# Antibody recognition of a phage head-tail adaptor protein

The target is a phage head-tail adaptor protein from Moraxellaceae.

Target sequence: MARLSRNQLKTPIEILRSIATTNDYGEPVDGEPSVVSTVFCEWLPISANAAITGKVQGVNITAKLYVDIETDIQSTDKIRLIETNQTYTVASVMPVPADKKIMVLCEQK

Starting antibody Fv, numbered sequentially along its heavy (H:) and light (L:) chains: VH: EVQLVQSGAEVKKPGSSVKVSCKASGYTFTEYKMHWVRQAPGQGLEWIGYINPKLGRTKYAQKFQGRVTLTSDKSTSTAYMELSSLRSEDTAVYYCARFKPTPNVMDVWGQGTTVTVSS VL: DIQMTQSPSSLSASVGDRVTITCRASEHIFKALSWYQQKPGKVPKLLIYNADNLEEGVPSRFSGSGSGTDFTLTISSLQPEDVATYYCQHNLGMEYTFGQGTRLEIK

Modelled complex:
Amino acid sequence: MARLSRNQLKTPIEILRSIATTNDYGEPVDGEPSVVSTVFCEWLPISANAAITGKVQGVNITAKLYVDIETDIQSTDKIRLIETNQTYTVASVMPVPADKKIMVLCEQK
Amino acid sequence: EVQLVQSGAEVKKPGSSVKVSCKASGYTFTEYKMHWVRQAPGQGLEWIGYINPKLGRTKYAQKFQGRVTLTSDKSTSTAYMELSSLRSEDTAVYYCARFKPTPNVMDVWGQGTTVTVSS
Amino acid sequence: DIQMTQSPSSLSASVGDRVTITCRASEHIFKALSWYQQKPGKVPKLLIYNADNLEEGVPSRFSGSGSGTDFTLTISSLQPEDVATYYCQHNLGMEYTFGQGTRLEIK
Repeated sequence: MARLSRNQLKTPIEILRSIATTNDYGEPVDGEPSVVSTVFCEWLPISANAAITGKVQGVNITAKLYVDIETDIQSTDKIRLIETNQTYTVASVMPVPADKKIMVLCEQK
Repeated sequence: EVQLVQSGAEVKKPGSSVKVSCKASGYTFTEYKMHWVRQAPGQGLEWIGYINPKLGRTKYAQKFQGRVTLTSDKSTSTAYMELSSLRSEDTAVYYCARFKPTPNVMDVWGQGTTVTVSS
Repeated sequence: DIQMTQSPSSLSASVGDRVTITCRASEHIFKALSWYQQKPGKVPKLLIYNADNLEEGVPSRFSGSGSGTDFTLTISSLQPEDVATYYCQHNLGMEYTFGQGTRLEIK
């Protein structure tokens, strides 16, 4: 494989966030997750070797993706892969300003 | 209360530039993107672009790429839109609008600035 | 570029009528669509986000539906204060294109 597809931001995802609400007693609690935005990402599944290495080190990273640098994403968010309807927990958010992208590492739970 | 107050109406000749200001109050200016939208007389809304005041990053609609420049001044909580090489079809009301990322919408709008381009 | 086409361009209806306005995207936009209301002489106001979520403070007679390419704004019982132009807007991929608008009048 000489190179990846040139149209790299082609995978649609939803970014999900819980927003604080109040219960019947006026106390703050986390609300149900809601969609912050729907964006395209470059979805890069972790190879079998990388997945095995991660499990040995106690890390359960199952996906890597890139989104545009201006994307509103936080380390507490979840990602829903629209095509499979699978939800991933964001494990880390690492801006890559030189490429105008954010690298996001996710766990599937 | 959240307010966006824009600069006054402008009359310009074709080929010149215009710079519209949008002063924000009532919220933390750097935490929200600022969008610009225009509306020609009797026409619909047209998205121009946005600026992220925290990072200074911009995104422009393809139609305006190369003619529009969005800037901001954190110290005065003011966003600016400059449109160059004006044509008569740029005659419109220009709005600034605060972008609320949850739920990903333009929730507060400035009063609009009328820009008239005529010879 | 994703184009948003609204139908009809204008309509007249009577108070109490059920009014339906449609919006079609040229490409699949999932549920990344908002509806805005612009009353004469006023700035636009958000009504619906994520295709079918009602914005806080908007009367419950407004509702939205749709996914993919075809979307609908419904006013269940038209009121005099609903005279406005209505715009759909997609926000997929941090691009923000409005439809051409639908002008609603009272007969």

Every structure and binding outcome here is a computer prediction, and none has been measured.

## L to I at position L:92

Looking at L to I at position L:92, the predicted binding verdict is strongly unfavorable. The leucine, in CDR-L3, rests against target T38 and F40, whereas the mutant cannot be placed reliably on the target. Isoleucine branches closer to the backbone, so shape may matter here as well as hydrophobicity. The starting design remains the current lead.

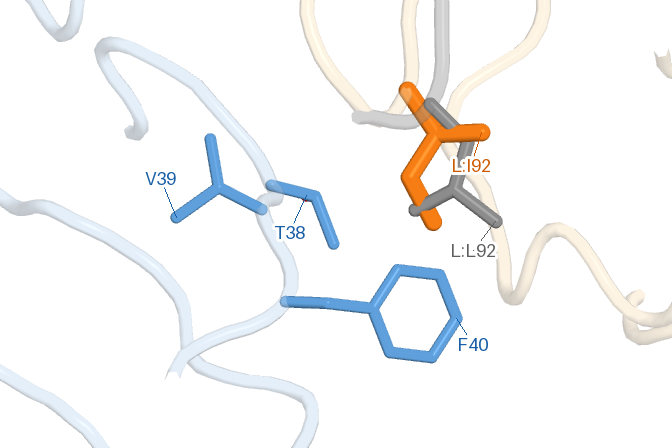
L to I at position L:92 beside target T38, V39 and F40, with the old side chain gray, the new one orange and target residues blue. These views use one predicted model apiece and draw its polar contacts as dashes; some don't hold up in repeat predictions, and the text doesn't count them.

## N to K at position H:52

N to K at position H:52 is worth a look, because it hardly moves predicted binding. In CDR-H2, the asparagine hydrogen-bonds to target E70; lysine forms a salt bridge with E70 and bonds to its backbone. Elsewhere, H:N104 meets target V36 while H:P101 leaves target D72. These changes may cancel, and the asparagine stays.

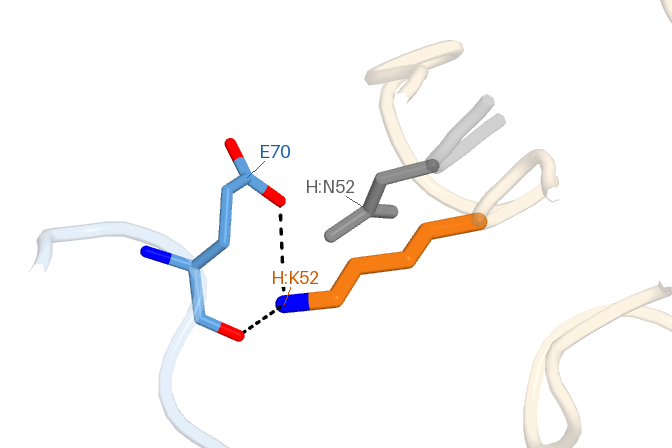
N to K at position H:52, with target E70.

## R to T at position H:57

R to T at position H:57 is a gain for predicted binding. The CDR-H2 arginine lies against target I69 and E70, forming a salt bridge with the latter. Threonine touches only E70 and hydrogen-bonds to it, while L:N50 picks up target V35. The smaller side chain may let the antibody settle in a way that outweighs the lost ion pair. This mutant becomes the current lead.

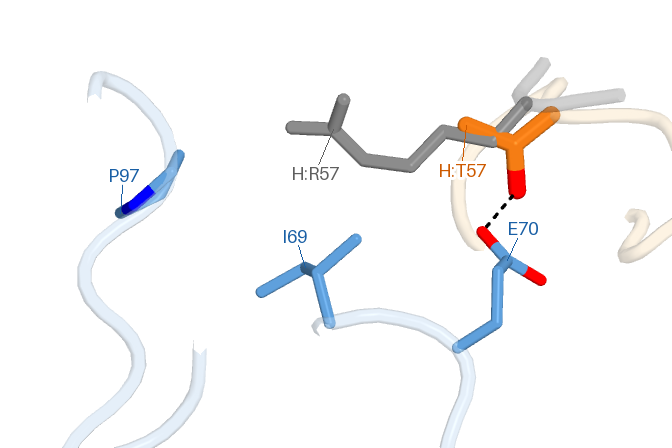
R to T at position H:57, with target I69, E70 and P97.

## M to D at position L:94

The predicted binding outcome for M to D at position L:94, compared with the current lead, is a loss. The CDR-L3 methionine lies along target D68, E70 and T71. Aspartate gives up that packing and brings a negative charge close to D68, probably causing repulsion. New contacts elsewhere, including a salt bridge from H:K33 to target E70, do not compensate, and methionine is kept.

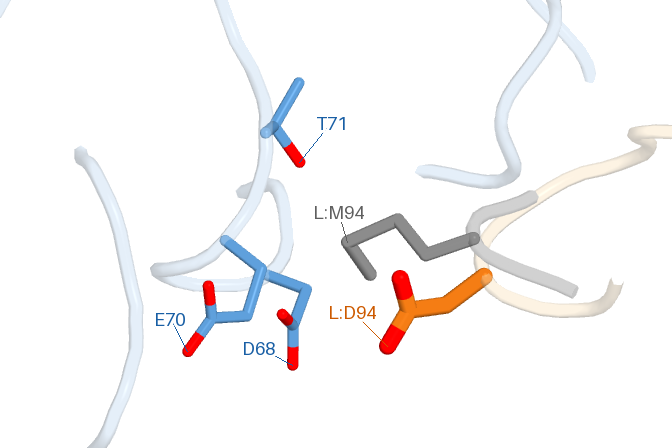
M to D at position L:94, with target D68, E70 and T71.

## T to M at H:102, N to I at L:50, L to H at L:92

Looking at T to M at position H:102, N to I at L:50 and L to H at L:92 together, the computed verdict is strongly unfavorable. In the current lead, H:T102 touches target I19, L:N50 target V35, and L:L92 target T38 and F40. The mutant has no dependable bound arrangement and is dropped. Losing the leucine is a plausible cause, given the earlier isoleucine result, but the effects cannot be separated.

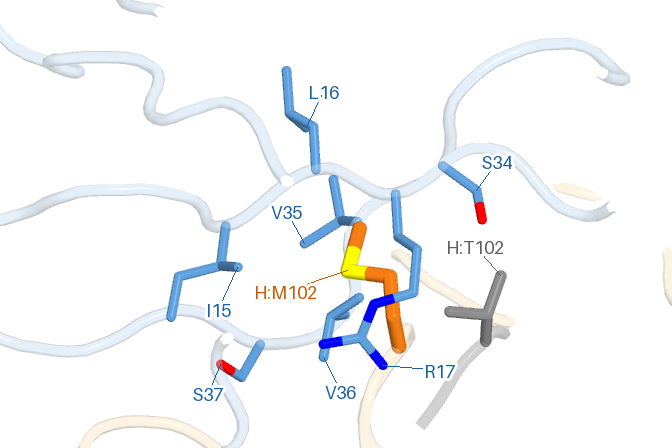
T to M at position H:102, overlaid on the earlier design's pose, near target R17 and S34 to S37.

## N to Q at L:50, L to T at L:92, M to N at L:94

Combining N to Q at position L:50, L to T at L:92 and M to N at L:94 deserves attention, because it severely impairs predicted binding. The original residues cover target V35, T38, F40, D68, E70 and T71; where the mutant would sit is uncertain. Trading nonpolar CDR-L3 side chains for shorter polar ones may remove needed packing, though no single replacement can be blamed. None is retained.

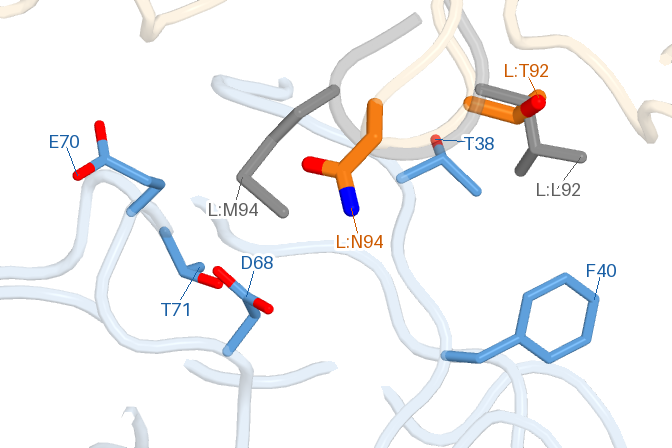
M to N at L:94 and L to T at L:92, overlaid on the earlier design's pose, with target T38, F40, D68, E70 and T71.

## T to N at position H:57

T to N at position H:57 is a large loss for predicted binding. Both side chains touch target E70 and hydrogen-bond to it, so the contacts do not explain the difference. Threonine stays.

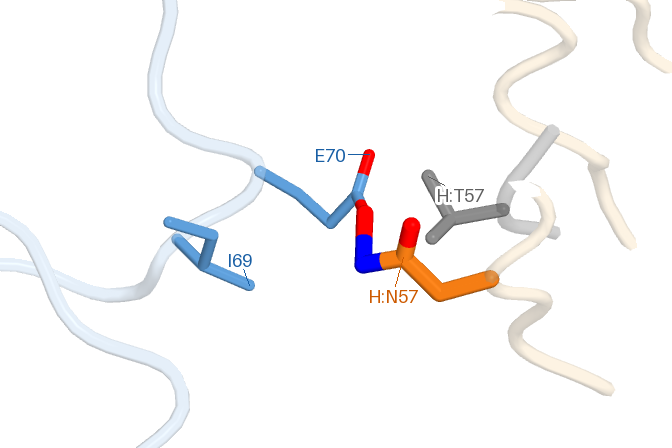
T to N at position H:57, with target I69 and E70.

## N to D at position H:104

The modelled binding outcome for N to D at position H:104, set against the current lead, is a wash. The CDR-H3 asparagine only grazes target V35 and V36. Aspartate contacts target S37 and forms a hydrogen bond between its own backbone and that of V36. That bond makes no direct use of the added charge, and the replacement is not adopted.

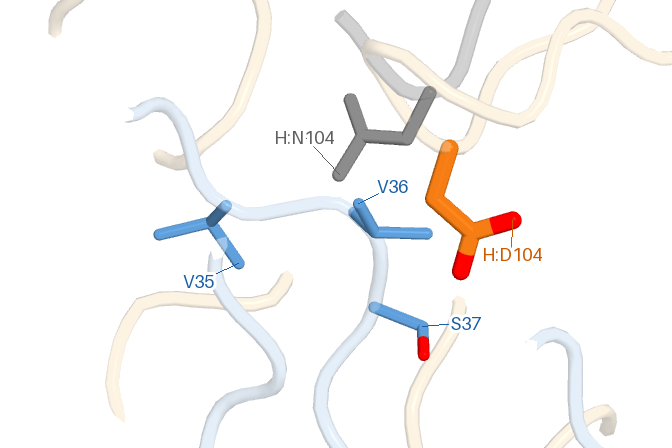
N to D at position H:104, with target V35, V36 and S37.

## G to N at position L:93

For G to N at position L:93, the predicted binding verdict is favorable. Glycine offers a main-chain hydrogen bond to the backbone of target T38. Asparagine preserves it, bonds to the backbone of target F40 and leans against that residue. It appears to extend the hold of CDR-L3 along this target strand, and the mutant becomes the current lead.

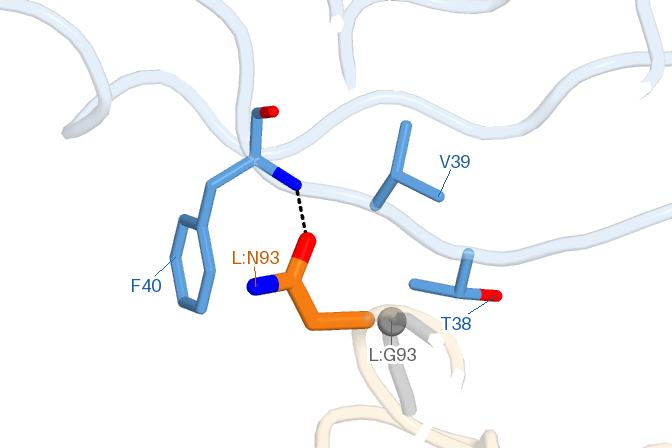
G to N at position L:93, with target T38, V39 and F40.

## T to Y at position H:57

T to Y at position H:57 merits a look, because it leaves computed binding about the same. Tyrosine gives up threonine's hydrogen bond to target E70 but covers both I69 and E70. Broader packing may offset the lost bond. The current lead is unchanged.

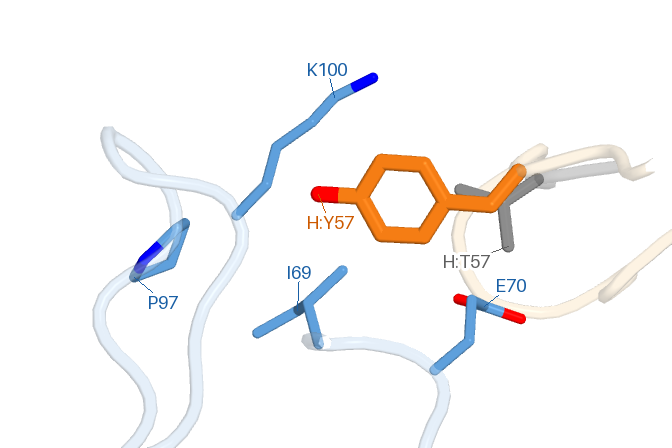
T to Y at position H:57, with target I69, E70, P97 and K100.

## F to Y at position L:30

F to Y at position L:30 is predicted to be binding-neutral. Either ring, carried on CDR-L1, sits against target P12, F40 and I82. This nonpolar patch seems to offer the added hydroxyl little, and phenylalanine stays.

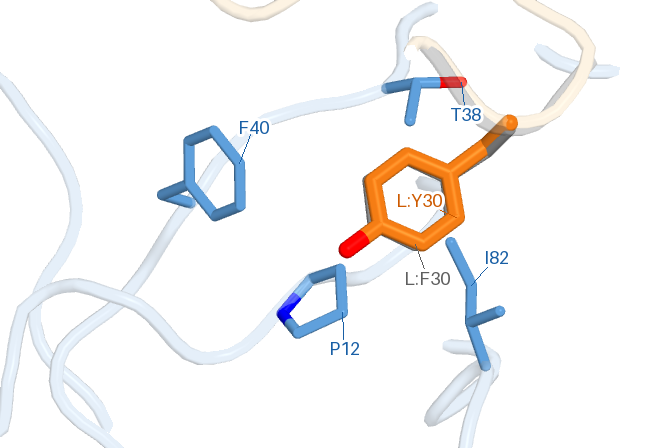
F to Y at position L:30, with target P12, T38, F40 and I82.

## N to K at position H:52, alongside H:T57 and L:N93

The predicted binding outcome for N to K at position H:52, now made in the current lead, is a loss. Lysine again swaps asparagine's hydrogen bond for a salt bridge and a backbone bond to target E70. This time H:K33 and H:T57 lose their hydrogen bonds to E70, and L:N93 loses its packing against target F40. A previously neutral replacement thus seems to disturb the changed surroundings, and it is set aside.

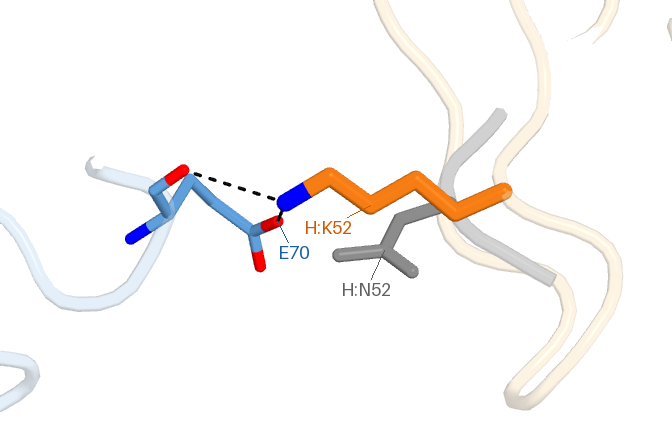
N to K at position H:52, with target E70.

## T to Y at H:57, P to L at H:101, T to V at H:102

Looking at T to Y at position H:57, P to L at H:101 and T to V at H:102, the computed verdict is neutral. Tyrosine again trades a hydrogen bond to target E70 for contact with I69. In CDR-H3, leucine reaches target V36 as well as D72, and valine spreads from target I19 to R17 and S34. H:K33 also gains a salt bridge with target D72. The wider contact brings no evident benefit, and the current lead stands.

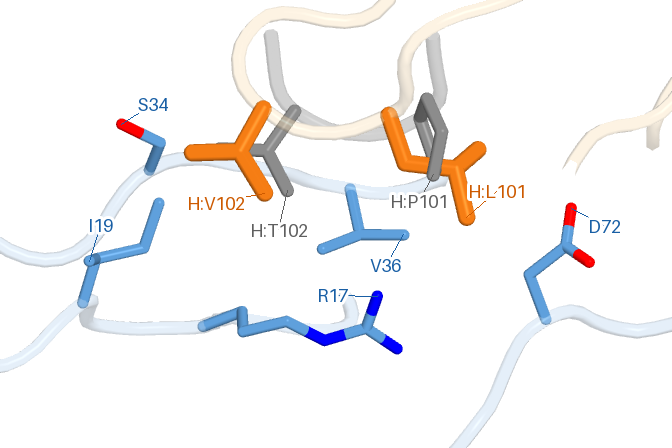
T to V at H:102 and P to L at H:101, with target R17, I19, S34, V36 and D72.

## A to N at position L:32

A to N at position L:32 is worth examining, because it impairs predicted binding. The CDR-L1 alanine only brushes target T38, while asparagine presses against it and adds a hydrogen bond. However, L:F30 loses target F40 and L:N50 loses target V35. The larger side chain may push its neighbors off the surface, and alanine is kept.

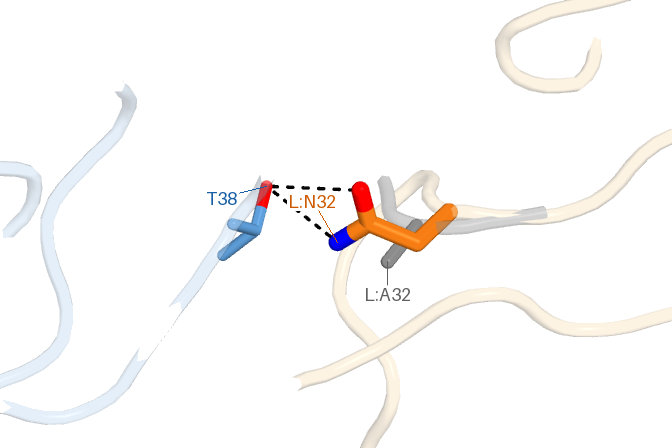
A to N at position L:32, with target T38.

## T to Y at H:57, P to L at H:101, N to Q at H:104

Together, T to Y at position H:57, P to L at H:101 and N to Q at H:104 are a gain for predicted binding. Tyrosine covers target I69 and E70, leucine adds target V36 to proline's contact with D72, and H:K33 pairs with D72. Glutamine touches V36, as the asparagine does in the current lead.

The earlier neutral combination shares the tyrosine, leucine and salt bridge. The difference may therefore lie in glutamine at H:104, in keeping threonine at H:102, or in both; the contacts do not decide it. All three replacements are carried forward.

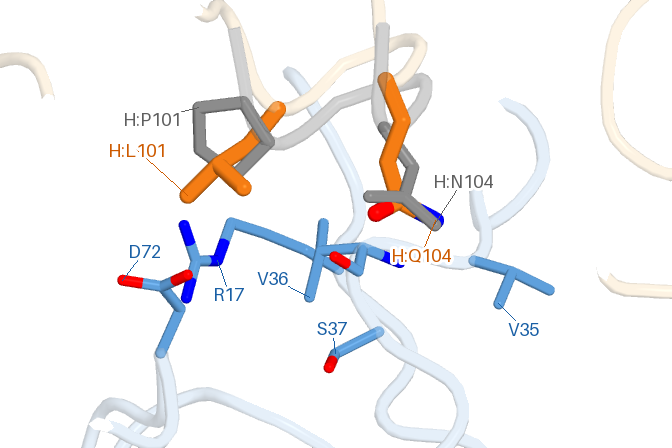
P to L at H:101 and N to Q at H:104, with target R17, V35, V36, S37 and D72.

## F to Y at position L:30, alongside H:Y57, H:L101 and H:Q104

The predicted binding outcome for F to Y at position L:30, relative to the current lead, is again a wash. Both rings contact target P12, F40 and I82, which suggests that the aromatic surface matters more than the hydroxyl. Phenylalanine is retained.

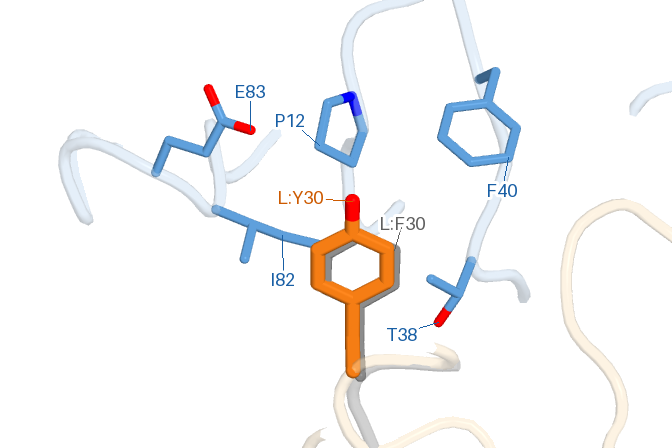
F to Y at position L:30, with target P12, T38, F40, I82 and E83.

## The resulting design

The best design carries R to Y at position H:57, P to L at H:101, N to Q at H:104 and G to N at L:93. It is predicted to bind far better than the starting antibody, and its interface is modelled with confidence.

Final sequence: VH: EVQLVQSGAEVKKPGSSVKVSCKASGYTFTEYKMHWVRQAPGQGLEWIGYINPKLGYTKYAQKFQGRVTLTSDKSTSTAYMELSSLRSEDTAVYYCARFKLTPQVMDVWGQGTTVTVSS VL: DIQMTQSPSSLSASVGDRVTITCRASEHIFKALSWYQQKPGKVPKLLIYNADNLEEGVPSRFSGSGSGTDFTLTISSLQPEDVATYYCQHNLNMEYTFGQGTRLEIK

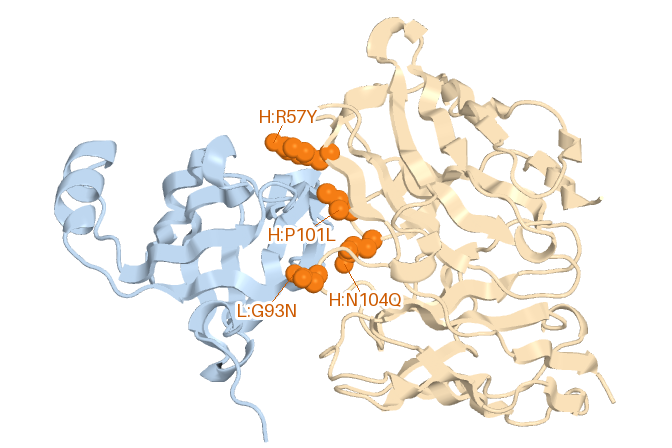
The whole final complex, with the target pale blue, the antibody pale orange and side chains that differ from the start as orange spheres.

## What the target asks of a binder

Along the target strand bearing T38 and F40, the predictions favor leucine at L:92 and asparagine at L:93, which hydrogen-bonds to the target backbone. Nearby, they favor a small residue at L:32 and accept either phenylalanine or tyrosine at L:30.

At the acidic target loop from D68 to D72, the favored arrangement combines a positive charge at H:33, a neutral hydrogen-bonding amide at H:52 and methionine packing at L:94. Threonine or tyrosine suits H:57. Tyrosine does best in company with H:L101 and H:Q104, both against target V36, while H:T102 meets target R17 and I19.

The predictions argue against replacing L:L92, since every mutant lacking it fares far worse. They also disfavor a negative charge at L:94, asparagine at H:57 or L:32, and lysine at H:52 once its surroundings have changed. An added salt bridge or hydrogen bond is best judged by what happens to the contacts around it.